# Replacements in a minibinder for archaeal tRNA-intron lyase

The target is tRNA-intron lyase from Archaea.

Target sequence: MEKPKEPIQGYLRKKEVILPLNEEVKELREKGFGDLKNEELLLKPYEAFYLVEKGKIKVYEFNSKQPLGLGELVKKLSADKKEELIKYLVYRDLREKGYIVRESEKMDFEVYGKGPLRRLVSIIHEGRETTIGKLISLLNFAEEERKELILAVIDRRTDIVFYTLSFLNFKGKG

Starting binder sequence: MKLEEVLLELLEELKNGKNIAHRIIETEEGKYDLVLIKAGDRKKMVLLPAEKPELRKKMKKFIEEILKELQ

This is the structural model for those sequences.
């Protein structure tokens, strides 16, 4: 007889969502969620939003112990609600496709599938200025890291399409 | 027109059934060909300098080869 699992309990402490470490929380870390610090798993806002939406965690305010729903959590953790929402939507899409998604130092995400290929993801939307020079700089960085550069293009309807970016230069004997 | 807006316009062309959408973009950094290619589930975006006609001819041939490989 199998019963639904209870959500992992987490806490909002100032601007951080934390999960006290246990075996279930260690499994989340193995799937690429959060960062370990001082016997706690610290979640990025978009990671917390995803896990709450999937019912895998339930978040309580740290001092009052009052439960926080997804909407309240978004309100408390998002300084720029539009930009954070767009980043979450892309994150969710990637996770639902079965990818492991991690923070990237220079771009929006680093993405892992089953194979050895690593991919960097940069989001393109109307609210974020993009130039050819920026795209070339990001591509050069990805090539130095031996990773693919993926552009996640999201429109006003929040439809997301992923493109592999290539720069062709036929300099010399091309 | 902003680069992100051009990208969204090219995306609409691919949604409307085209396998390739193409624009020449003038920027302060120079002229570039921006090409979006759709082959089944795989999608590529290609950038190249648009400064020389012979490079553009090679680009067309190269992109045709990519489309064959992605099919």
């Amino acid at each position: 007889m199998e019963k639904p699992k209870e959500p992992i309990q987490g806490y909002l402490r100032k601007k951080e969502v934390i999960l006290p470490l246990n075996e279930e929380v260690k499994e989340l870390r193995e799937k690429g969620f959060g960062d370990l610090k001082n016997e706690e798993l610290l979640l990025k806002p978009y990671e917390a939003f995803y896990l709450v939406e999937k019912g895998k965690i339930k978040v309580y305010e740290f001092n009052s112990k009052q439960p926080l729903g997804l909407g309240e959590l978004v309100k408390k953790l998002s300084a720029d609600k539009k930009e954070e929402l767009i980043k979450y939507l892309v994150y969710r899409d990637l996770r639902e496709k079965g990818y492991i998604v991690r923070e990237s130092e220079k771009m929006d995400f680093e993405v892992y599938g089953k194979g050895p290929l690593r991919r960097l993801v940069s989001i393109i939307h109307e609210g974020r200025e993009t130039t050819i020079g920026k795209l070339i700089s990001l591509l050069n960085f990805a090539e130095e890291e031996r990773k693919e550069l993926i552009l996640a293009v999201i429109d006003r309807r929040t439809d997301i399409v992923f493109y592999t970016l290539s720069f062709l230069n036929f300099k010399g004997k091309g | 027109m902003k680069l992100e807006e051009v990208l969204l316009e090219l995306l609409e062309e691919l949604k409307n059934g085209k396998n390739i959408a193409h624009r020449i973009i003038e920027t302060e950094e120079g002229k570039y060909d921006l090409v979006l290619i759709k082959a089944g589930d795989r999608k590529k975006m290609v950038l190249l300098p648009a400064e020389k006609p012979e490079l553009r001819k090679k680009m067309k041939k190269f992109i045709e080869e990519i489309l064959k490989e992605l099919q």

Every structure and binding change described here comes from a computational model, and none is measured.

## E4A

Problem: In the binder's first helix, E4 hydrogen-bonds to the backbone of target T130. What does alanine do here?

Solution: Computed binding holds about level, and the starting design remains the template. A4 gives up the hydrogen bond and rests against target H125, suggesting that the bond is dispensable.

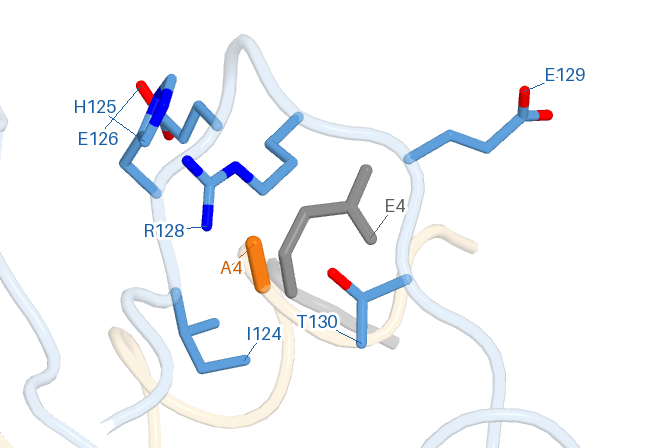
E4A near target H125 and T130, with the old side chain gray, the new one orange and target residues blue. Throughout, dashed lines are the polar contacts of just the one model drawn; the text goes by what most predictions agree on, which may be fewer bonds.

## L47Y

Problem: L47, on the binder's third strand, touches target I132 and F167 while its backbone pairs with S166 and L168. How does tyrosine compare?

Solution: Predicted affinity falls. The model cannot place this variant reliably, but a bulky ring with a polar tip may fit poorly against these nonpolar neighbours.

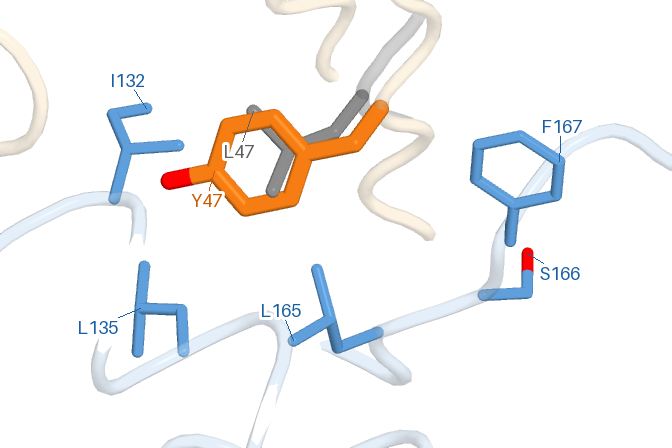
L47Y beside target I132, L135 and F167.

## M45T and P49F

Problem: On the same binder strand, M45 contacts target L151, Y163 and L165, and P49 meets target F167. What happens with threonine at 45 and phenylalanine at 49?

Solution: Computed binding goes down, and the bound arrangement is uncertain. Threonine may reach too little of the surface, or phenylalanine may crowd it; this variant cannot separate the two.

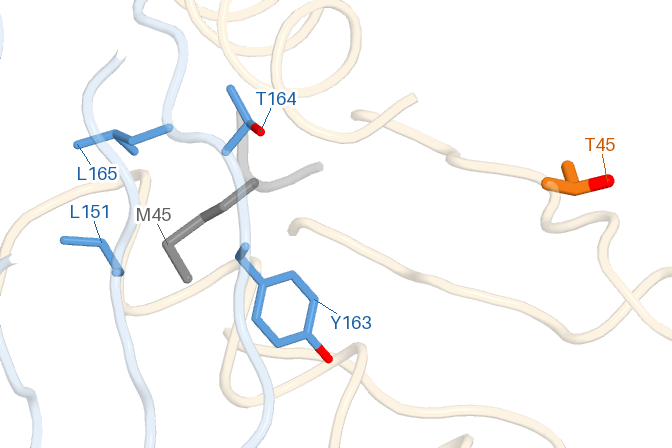
M45T, overlaid on the template's pose, with target L151, Y163 and L165.

## L3H and E4M

Problem: In the binder's first helix, L3 lies against target T130, T131, I132 and L135, while E4 bonds to the T130 backbone. What follows from histidine at 3 and methionine at 4?

Solution: Predicted affinity is little changed, so the template stays. Binder H3 hydrogen-bonds to the backbone of target I132 and M4 touches target I124, but binder K15 loses its salt bridge to target D159. Gains and losses may cancel.

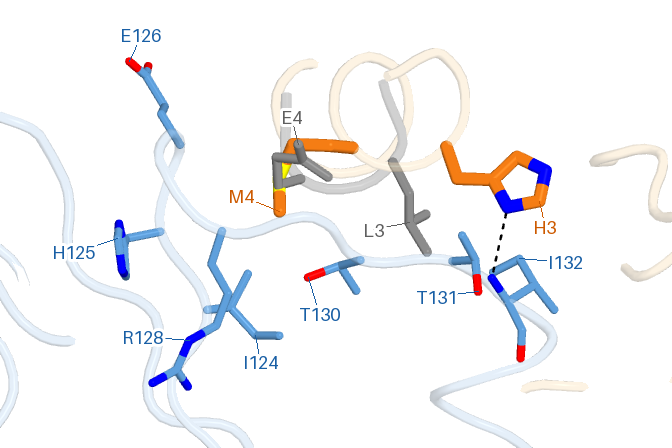
L3H and E4M with target I124, T130, T131 and I132.

## L47A

Problem: Binder L47 sits against target I132 and F167. What if it shrinks to alanine?

Solution: Computed binding drops sharply, with no dependable structure to inspect. Together with the tyrosine result, this suggests that the site prefers a nonpolar side chain of about leucine's size.

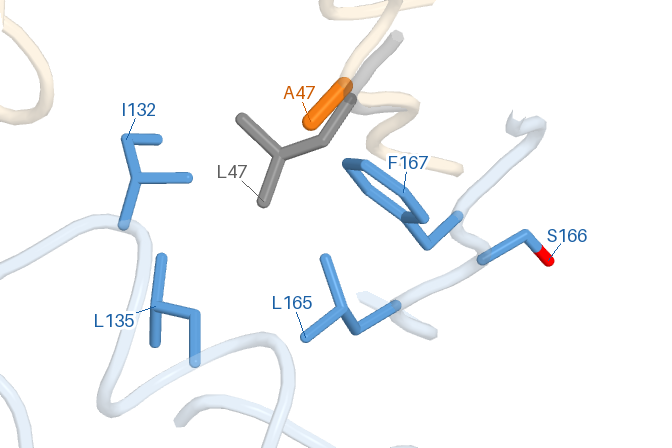
L47A near target I132, L165 and F167.

## K43R

Problem: K43, on the binder's third strand, lies along target V161 and Y163 and pairs with the backbone of T164. Does it matter if arginine carries the positive charge instead?

Solution: Predicted affinity rises, and K43R enters the template. R43 has the same partners, so the contacts alone do not explain the gain. Its flat guanidinium group may lie more favorably against the tyrosine ring.

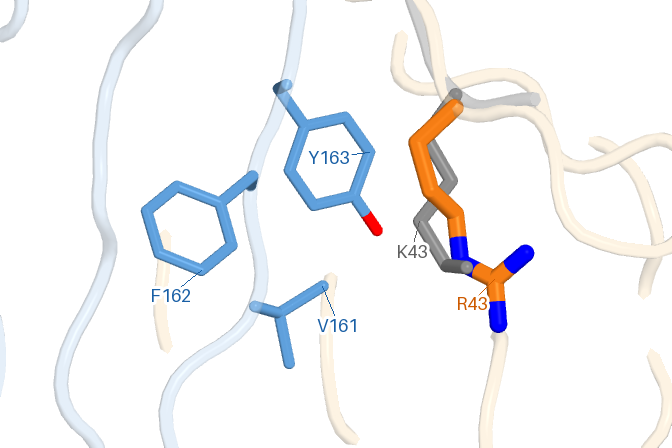
K43R alongside target V161, F162 and Y163.

## P49Y

Problem: Further along that strand, binder P49 leans on target F167. How does tyrosine fare there?

Solution: There is a large fall in computed binding, and the variant's placement is unresolved. Proline's compact ring and restricted backbone may suit this spot better than a large aromatic group, which also fits the variant containing P49F.

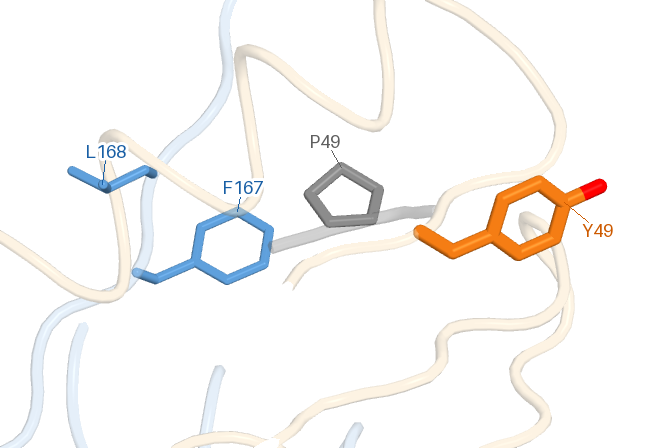
P49Y, superimposed on the template's pose, with target F167 and L168.

## E4R

Problem: In the current template, E4 of the first helix touches target H125 and E126 and bonds to the T130 backbone. What does reversing its charge do?

Solution: Predicted affinity stays about the same, and E4 is kept. R4 contacts target I124, H125 and E126 and hydrogen-bonds to the I154 backbone. Very different side chains find partners from this position, which may explain its tolerance.

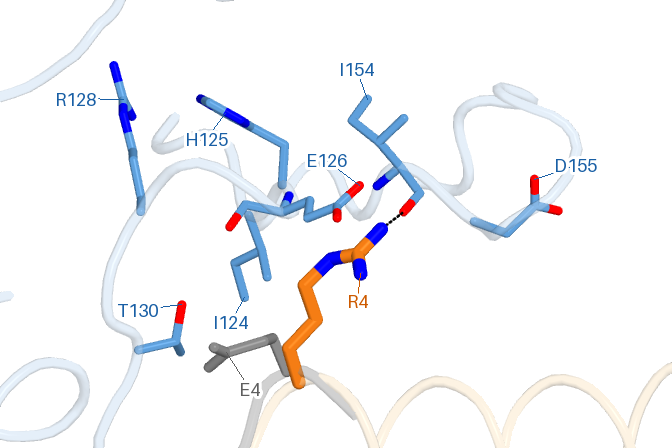
E4R among target I124, H125, E126 and I154.

## L36K

Problem: L36, on the binder's second strand, rests on target Y163. What is the effect of lysine?

Solution: Computed binding goes down steeply. No trustworthy complex emerges, but a likely cost is putting a charge, which prefers water, where leucine covers an aromatic ring.

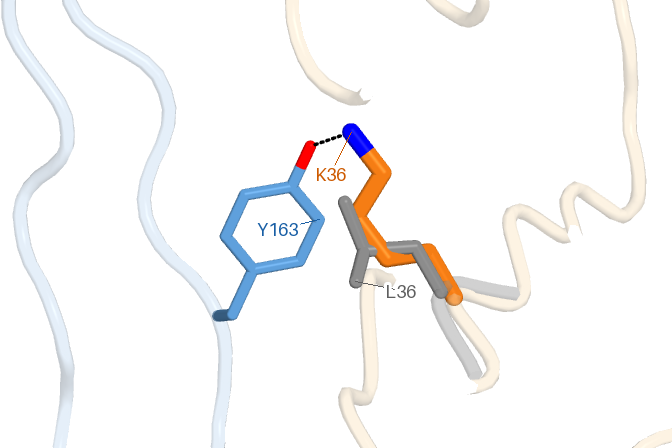
L36K next to target Y163.

## L14Y and K44V

Problem: Binder L14, in the first helix, also contacts target Y163, while K44 on the third strand only grazes target Y163, T164 and S166. What comes of tyrosine at 14 and valine at 44?

Solution: Predicted affinity falls a long way. Y14 has no consistent partner on the target, V44 just brushes T164 and S166, and binder Y32 loses touch with target F167. Reduced packing around Y163 is a plausible cause, though neither replacement is tested alone.

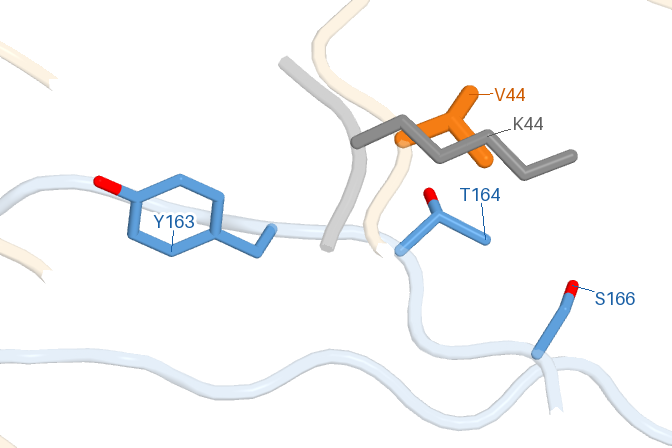
K44V with target Y163, T164 and S166.

## V46I

Problem: V46, on the binder's third strand, touches target L168. Does the extra carbon of isoleucine make a difference?

Solution: Computed binding hardly moves, and the template keeps valine. I46 still meets L168, as binder L55 now does too. Either branched side chain appears adequate.

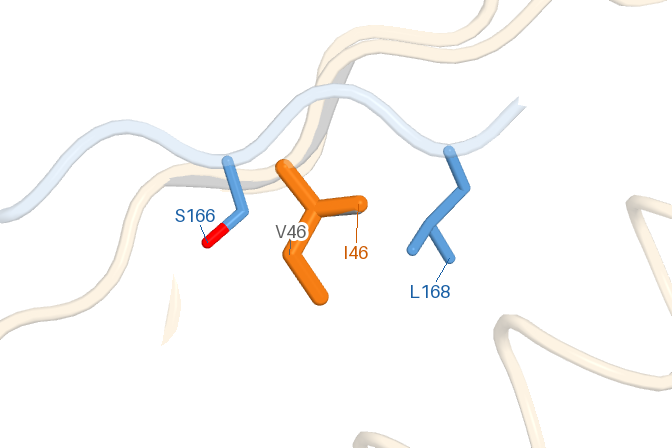
V46I beside target S166 and L168.

## L48A

Problem: Binder L48, on the same face of the strand, also contacts target L168. What happens when it is trimmed to alanine?

Solution: Predicted affinity rises markedly, and L48A joins K43R in the template. A48 still touches L168, so the contacts offer no clear explanation. The smaller side chain may relieve crowding and let the strands settle together.

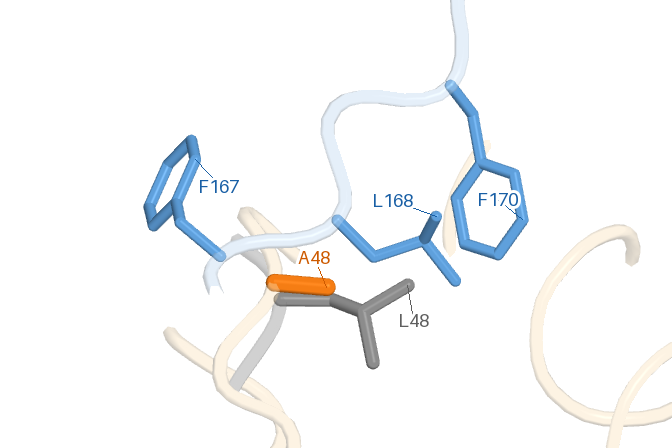
L48A near target F167, L168 and F170.

## M45E

Problem: Binder M45 reaches target L151, Y163 and L165, and its backbone pairs with T164 and S166. How does glutamate compare?

Solution: Computed binding is much lower, and the model finds no convincing way to seat the variant. Burying a negative charge in this largely nonpolar patch is probably costly.

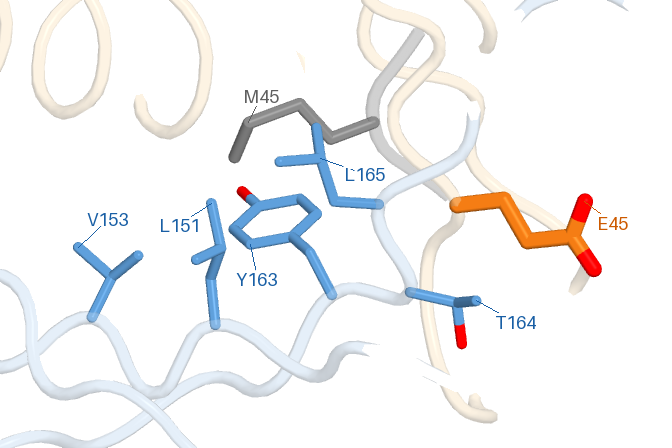
M45E with target L151, Y163 and L165.

## M45L

Problem: Leucine is nonpolar like methionine, but branched. What does it do in place of binder M45, against target L151, Y163 and L165?

Solution: Predicted affinity falls, so methionine stays. L45 preserves the backbone hydrogen bonds and the L165 contact but loses L151 and Y163. The patch seems to reward methionine's reach and flexibility as well as its hydrophobicity.

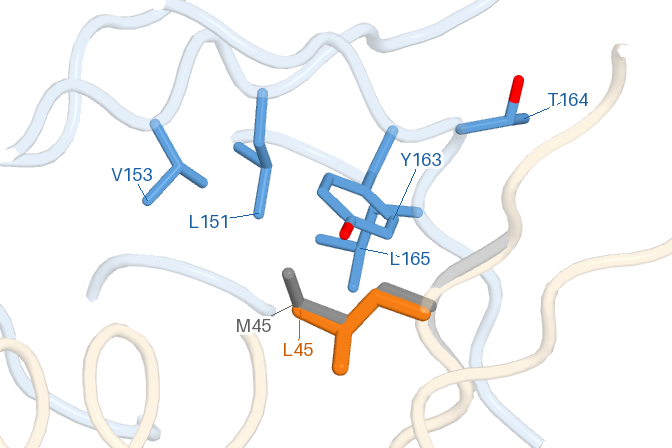
M45L facing target L151, Y163 and L165.

## L7I and L11A

Problem: In the binder's first helix, L7 touches target I124, and L11 lies against target V153, V161 and Y163. What results from isoleucine at 7 and alanine at 11?

Solution: Computed binding goes up, and both replacements enter the template. A11 retains only Y163, while I7 keeps I124 and, along with binder L8, gains target V153. The helix may settle differently against the target's strands, but neither replacement can be credited alone.

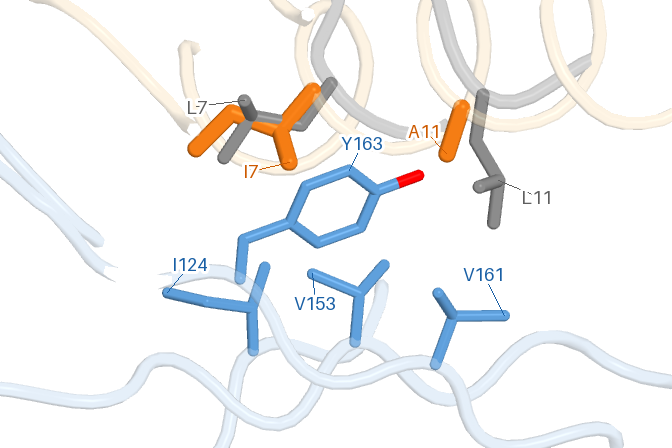
L7I and L11A with target I124, V153, V161 and Y163.

## The final design

The best design carries L7I, L11A, K43R and L48A, and its predicted affinity is far above that of the start.

Final sequence: MKLEEVILELAEELKNGKNIAHRIIETEEGKYDLVLIKAGDRRKMVLAPAEKPELRKKMKKFIEEILKELQ

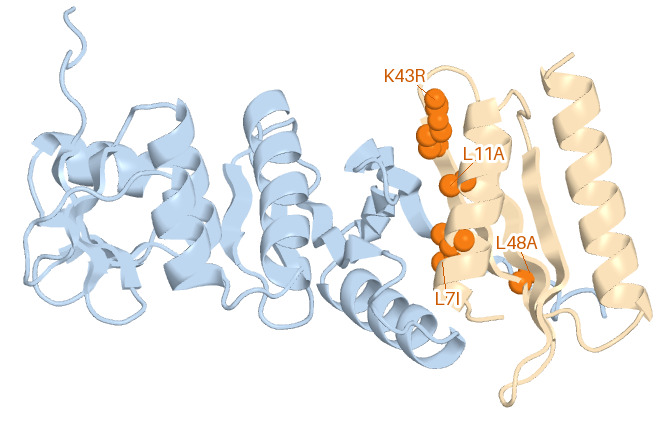
The whole final complex, with the target pale blue, the binder pale orange and the side chains that differ from the start as orange spheres.

## What this target wants from a binder

The predictions favor a binder strand that pairs with the backbone of target T164, S166 and L168 and covers the nearby nonpolar surface. Along it, they prefer arginine at 43 against target V161 and Y163, a long, flexible methionine at 45 reaching L151, leucine at 47 against I132 and F167, a small alanine at 48 beside L168, and proline at 49 on F167.

Elsewhere, they favor keeping binder L14 and L36 on target Y163, and combining I7 with A11 in the first helix. Binder position 4 accepts varied chemistry, and 46 takes valine or isoleucine.

The predictions argue against lysine at binder position 36, glutamate or a shorter side chain at 45, aromatic rings at 47 or 49, and alanine at 47. Size has to be judged site by site: the same leucine-to-alanine replacement sends computed binding far down at 47 and far up at 48.